A protein surface that mixes hydrocarbon side chains with acids and amides poses a double problem. A binder must cover the greasy groups, yet compensate any polar group that it cuts off from water. The largely helical site considered here, on the protein adenylyltransferase MntA from Shewanella oneidensis, is such a surface.

Target sequence: MQQLNENKIIKLLRDNIPKLQLIYLFGSYSQGTQHRNSDIDIAVLAADTLDNIARWELAQKLASALDSDVDLVDLRSASTVLCQQVVTQGKQLWGTQQDDELFAVKTISMYQHLQAERQAIIDDVMANTAAKAHRGESL

Starting minibinder, 63 residues: SGEEEAARGMYDRAIRIARLLYRQGKMSKEIAADLERRLTEALRRGDKEKVYELKMEVFSYVQ

Folding the sequences together gives this model.
């Protein structure tokens, strides 16, 4: 049973994505918890957002080359939550350390801002609920 | 193993980001040195869960 061929992934992505900056492996393969039916989760960052059709076609090309299902994520257009997952749990396959560090710090900062915003909303809801109960609307 | 390789990857990245945060003034020299020491010990013991926890502690200094 063959191991994941990371060099083939890197070559295919570099040959097909202009201005590629970063490649990550994430999900079960990055954690070493993959089984026979696990998808191969790959994330890329390039200077420009990938065309959706081109991304799908490239994912199919990867799947054929690797004989496994492939999920190819464009980090330029992915949600902050998904980017944070890639940054915190993923393995960098290719790209400079500087590009990885800058992307990681930016993503973590964006995620922390999102969570702080959500917490402020939750706190307001809890304060309003407590005030309502205190004014004699308790059960 | 794949889990050992993943833990080493998390370790390497946590060290690089801690050093970046120290250079940016977001983490003191003392805290960065302590986290680096604890990360190294966790990796040496094969404590993958502790490596992840320490990485997330490093990330808490981003802001």

All structures and binding outcomes here are a model's predictions about the interface, not measurements. Each trial makes one or more swaps in the incumbent, the best binder so far.

## Trial 1: Positions 2, 16, 55 and 62

With G2P and R16Y in binder helix 1, and K55Q and V62I in helix 3, predicted affinity falls. The swaps remove two positive charges, but neither this variant nor the starting design docks reliably, so contacts cannot explain the loss.

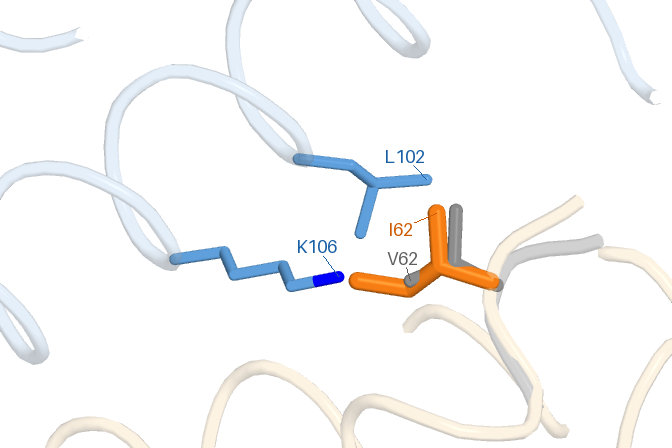
V62I near target Leu102 and Lys106, with the old binder laid onto the new pose, the old side chain gray, the new one orange and target residues blue. Only one of the repeated predictions is pictured each time, with dashes for its possible hydrogen bonds; the description keeps to bonds found in a majority of the models.

## Trial 2: Positions 10, 13, 16 and 56

M10A, R13L and R16K in helix 1, joined by M56Q in helix 3, come out behind in the prediction. Two arginines lose their guanidinium groups, which are versatile hydrogen-bond donors, though the binding geometry is too uncertain to assign blame.

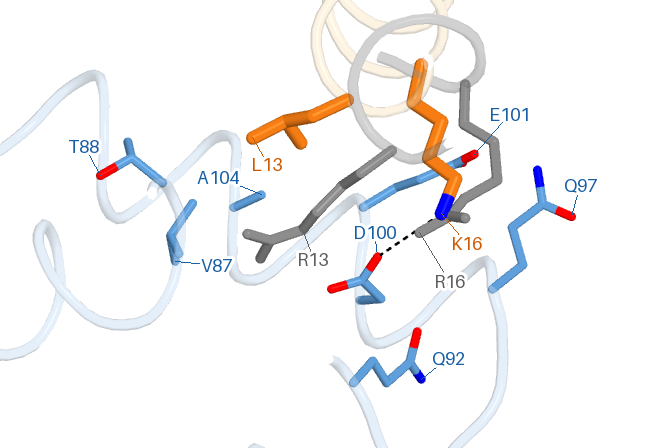
R13L and R16K, with target residues including Val87, Asp100 and Glu101.

## Trial 3: Positions 13, 20, 55 and 59

R13H and L20K in helix 1, with K55T and F59V in helix 3, lower predicted affinity. A charge replaces a hydrophobic group and a phenyl ring disappears, but there is no dependable complex in which to judge either change.

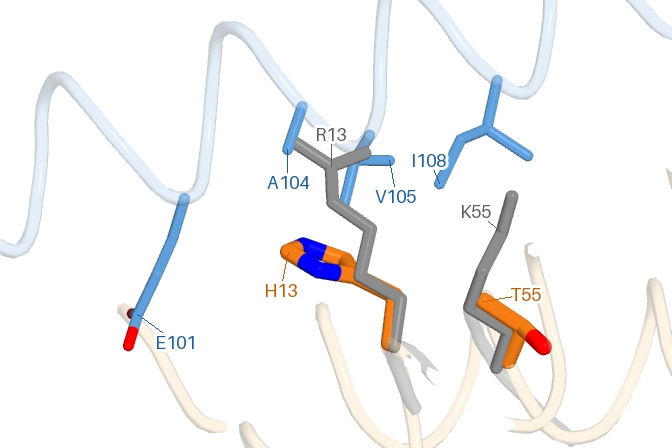
R13H and K55T near target Glu101, Ala104, Val105 and Ile108, with the old binder overlaid on the new pose.

## Trial 4: Positions 13, 20, 59 and 62

Helix 1 takes R13L and L20Y, helix 3 takes F59L and V62L, and predicted affinity falls. Three new leucines and a tyrosine offer nonpolar surface, yet the binder's placement stays unresolved.

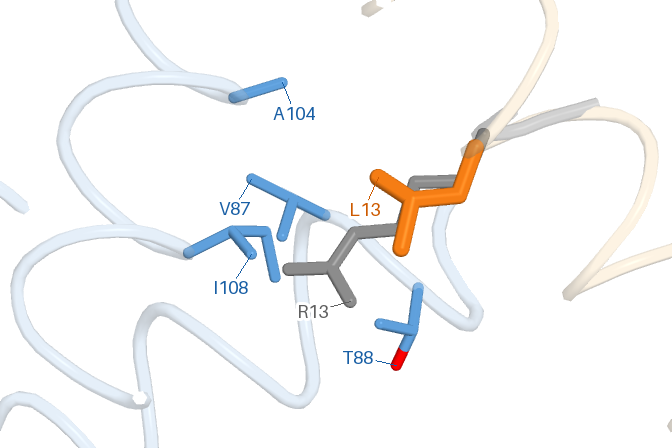
R13L near target Val87, Thr88, Ala104 and Ile108, with the old binder superimposed on the new pose.

## Trial 5: Position 29

K29A, alone in helix 2, comes out behind in the prediction. A long, charged side chain shrinks to a methyl group, and no trustworthy contact accounts for the cost.

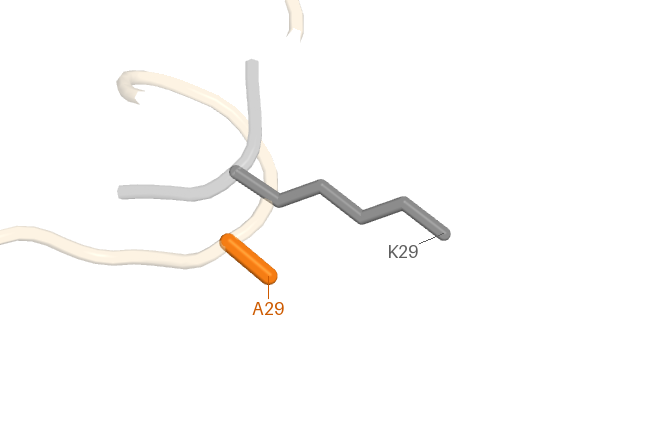
K29A, with no target residue close enough to be drawn.

## Trial 6: Positions 2, 13, 55 and 63

When G2P, R13F and K55Q accompany Q63N at the binder's tail, predicted affinity falls. Two positive charges are lost, but docking remains ambiguous and the cause unknown.

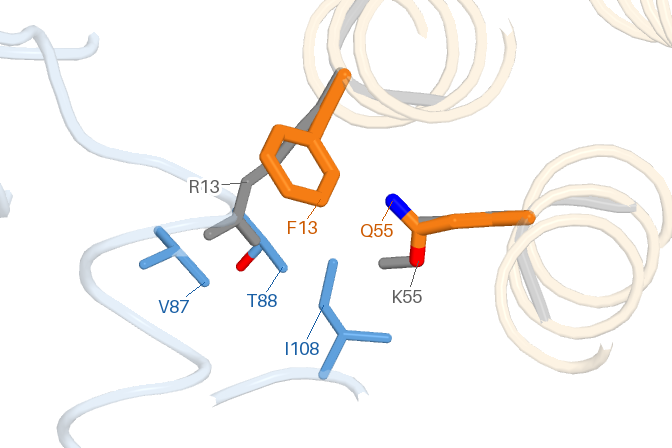
R13F and K55Q near target Val87, Thr88 and Ile108, with the old binder laid onto the new pose.

## Trial 7: Positions 6 and 59

Pairing A6Q in helix 1 with F59V in helix 3 puts the variant behind in the prediction. An amide appears and an aromatic ring gives way to a small branched group. Without a settled complex, either could be responsible.

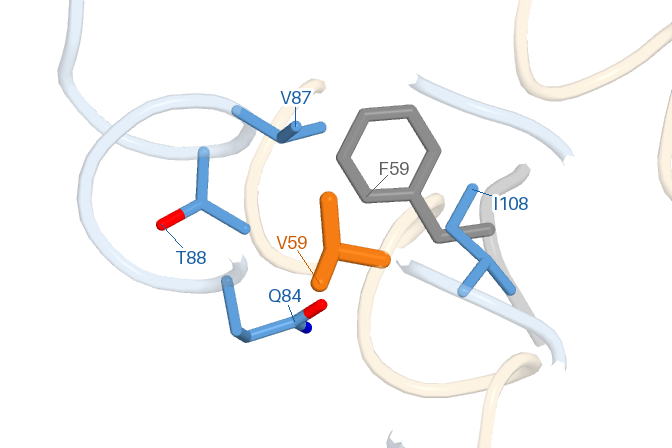
F59V with target Gln84, Val87, Thr88 and Ile108.

## Trial 8: Aromatics at 6 and 59

A6Y and F59W leave predicted affinity about level, and the starting design remains the incumbent. Placement is still uncertain. The contrast with trial 7 may mean that binder position 59 prefers a ring, although position 6 differs too.

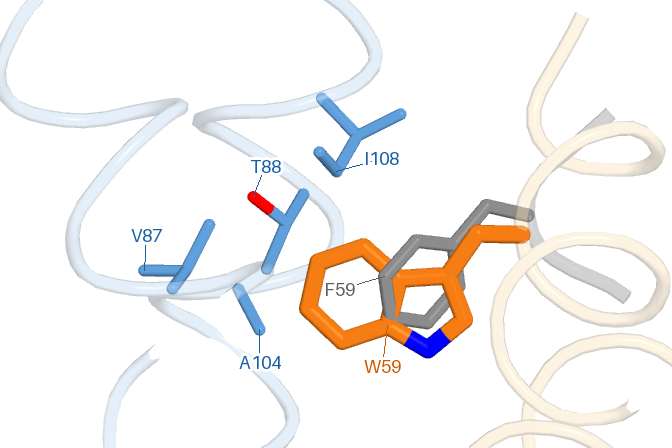
F59W with target Val87, Thr88, Ala104 and Ile108.

## Trial 9: Positions 20 and 56

With L20Y and M56Q, predicted affinity rises sharply, and both swaps enter the incumbent. The binder now adopts a defined position. Its Tyr20, in helix 1, lies against target Glu101, Leu102 and Val105, while its Gln56, in helix 3, makes no lasting contact.

Tyrosine plausibly suits this patch because its ring covers hydrocarbon while its hydroxyl tolerates a polar edge. The two swaps are not separated, however, and each has appeared in a losing combination, both times alongside R13L.

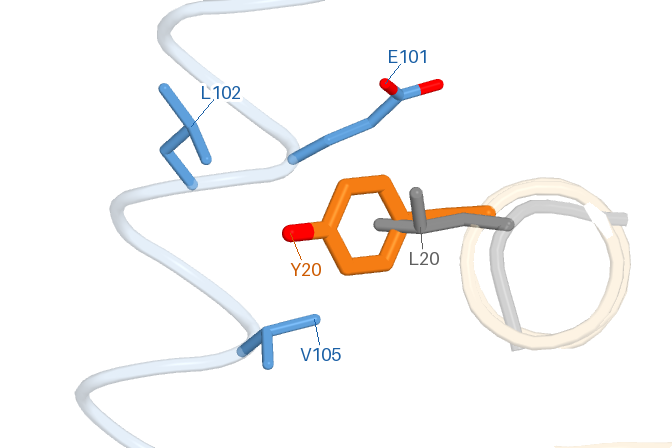
L20Y with target Glu101, Leu102 and Val105.

## Trial 10: Positions 2, 9, 51 and 55

G2P, G9I, V51A and K55Q roughly tie with the incumbent in the prediction and are not kept. In helix 1, Pro2 rests on target Gly32, which glycine only grazes, and Ile9 reaches target Ser30 and Gln89 from a previously idle position. In helix 3, Gln55 hydrogen-bonds to the backbone of target Thr88, while position 51 stays out of contact.

Elsewhere, binder Phe59 gains target Val87, and binder Gln63 bonds to target Gln112. However, binder Arg16, Tyr20 and Val62 lose their packing with target Asp100, Leu102 and Val105, respectively. The gains and losses may cancel.

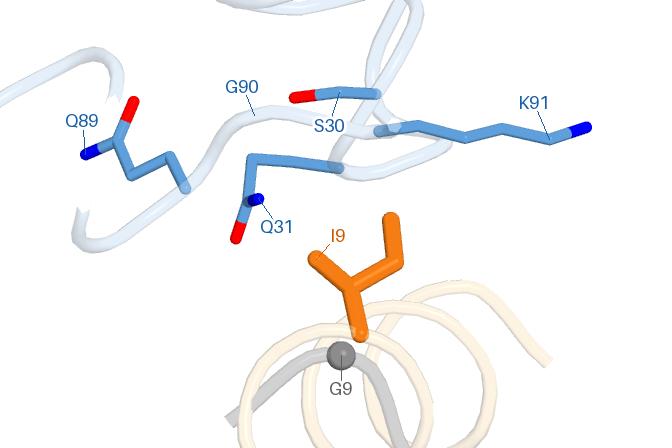
G9I with target residues including Ser30, Gln31 and Gln89.

## Trial 11: Position 13

R13L alone makes predicted affinity fall steeply. In the incumbent, Arg13 of helix 1 forms a salt bridge with target Asp100, lies along target Val87 and hydrogen-bonds to that valine's backbone. Leucine can supply neither polar interaction, which probably explains why reliable docking is lost. The same need may contribute to the earlier losses involving leucine, histidine or phenylalanine here.

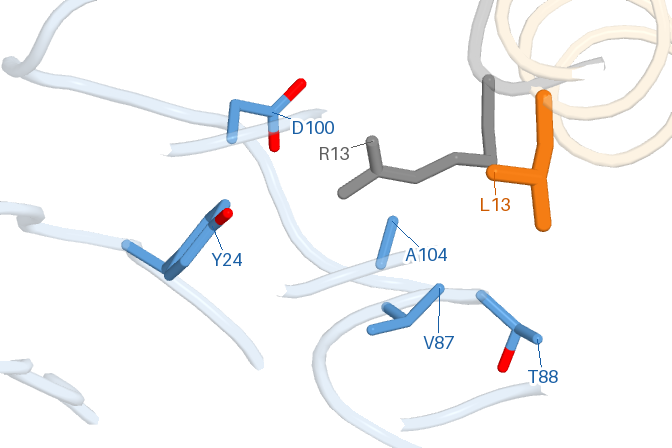
R13L with target residues including Tyr24, Val87 and Asp100.

## Trial 12: Position 9

G9V comes out ahead in the prediction and is carried forward. Where glycine has no stable partner, valine meets target Gln89, and binder Glu5 now settles against target Gln31 and Gly32. A compact side chain probably fills a gap, and replacing flexible glycine may steady helix 1. Isoleucine also reaches target Gln89 in trial 10, where its extra bulk or the companion swaps may offset the benefit.

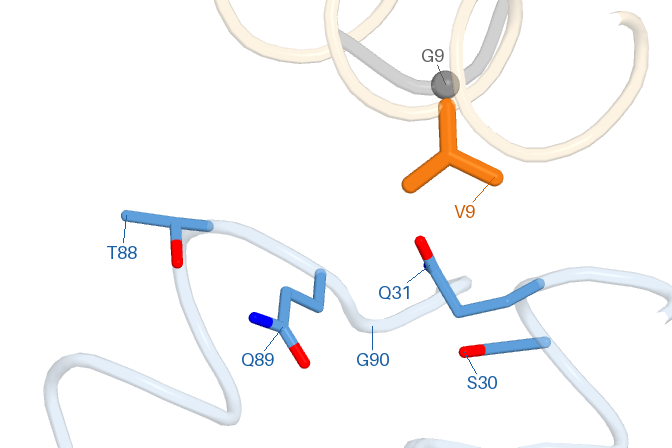
G9V with target residues including Gln31, Gln89 and Gly90.

## Trial 13: Positions 6 and 62

A6V with V62S comes out far behind in the prediction. The incumbent's Ala6 just brushes target Gln31, and its Val62 sits against target Ile108 and Ser109, whereas the variant has no clear binding mode. Serine may forfeit hydrophobic contact at the end of helix 3, or valine may crowd the interface at helix 1.

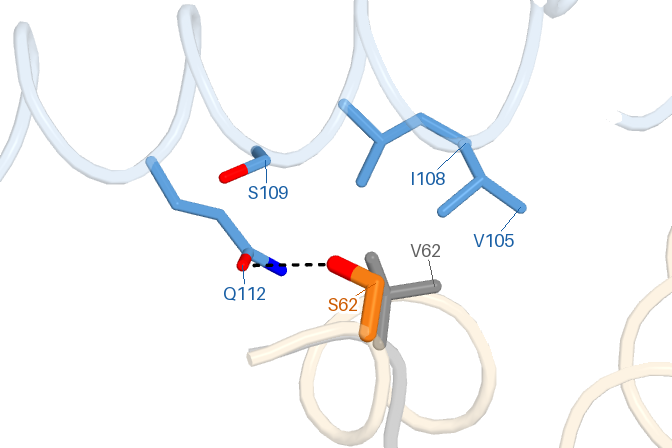
V62S with target Val105, Ile108, Ser109 and Gln112.

## Trial 14: Positions 9, 10, 59 and 63

Under V9F, M10Q, F59T and Q63Y, predicted affinity falls a long way. In the incumbent, Phe59 covers target Thr88 and Ile108, and its backbone hydrogen-bonds to target Gln112. Binder Val9 meets target Gln89, while binder Met10 skims target Thr88 and binder Gln63 skims target Ser109 and Gln112.

The variant cannot be placed with confidence. A ring may be too large at position 9 and threonine too small at 59, but neither effect is isolated.

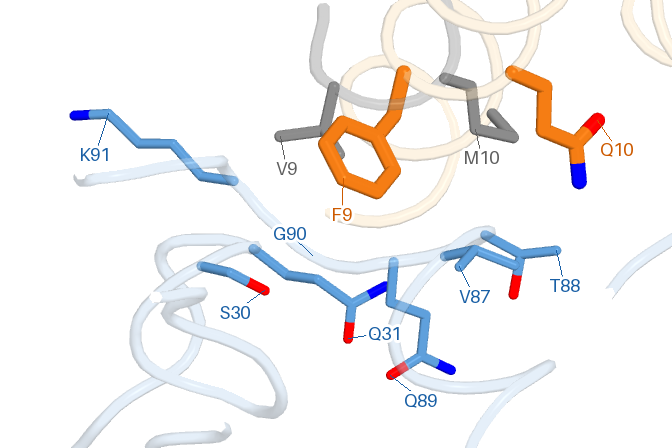
V9F and M10Q with target residues including Ser30, Thr88 and Gln89.

## Trial 15: Positions 17, 49, 55 and 63

I17V, E49A, K55Q and Q63N come out slightly ahead in the prediction, and all are kept. Val17 in helix 1 retains isoleucine's contact with target Ile108, and position 49 in helix 3 has no steady partner before or after. Binder Gln55 presses against target Thr88, which lysine hardly reaches, and bonds to its backbone. At the tail, Asn63 turns a glancing contact into hydrogen bonds with target Gln112 and with the side chain and backbone of target Ser109.

Binder Val9 adds target Gly90 and Lys91, and binder Arg13 adds target Ala104. Meanwhile binder Glu5 leaves target Gln31 and Gly32, and binder Phe59 leaves target Thr88. The new hydrogen bonds may supply the small gain, although K55Q and Q63N also occur in trials that bring no improvement.

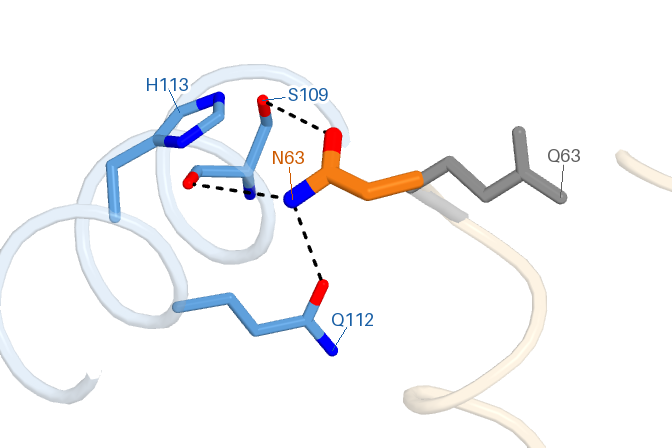
Q63N with target Ser109, Gln112 and His113.

## What the site asks of a binder

The best design carries G9V, I17V, L20Y, E49A, K55Q, M56Q and Q63N. It comes out far ahead of the start in the prediction, with a confidently modelled interface.

Final sequence: SGEEEAARVMYDRAIRVARYLYRQGKMSKEIAADLERRLTEALRRGDKAKVYELQQEVFSYVN

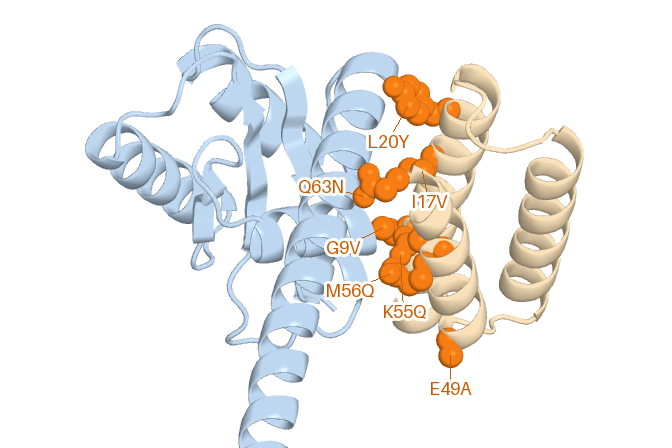
The whole final complex, with the target pale blue, the binder pale orange and side chains that differ from the start as orange spheres.

On binder helix 1, the predictions favor arginine at 13, linking target Asp100 and the Val87 backbone, and a compact valine at 9 against target Gln89. Single swaps support both. Tyrosine at 20, over target Leu102 and Val105, is the likeliest source of the largest gain. Around these, binder Glu5, Arg16 and Arg23 form salt bridges with target Lys91, Asp100 and Glu101, respectively.

On helix 3 and the tail, the evidence comes from combined swaps and is less certain. The predictions favor an aromatic at 59 and valine at 62 against target Ile108, with amides at 55 and 63 to hydrogen-bond with target Thr88, Ser109 and Gln112. They argue most clearly against replacing binder Arg13 with a hydrophobic residue, and more tentatively against a bulky ring at 9, losing the ring at 59 or putting serine at 62.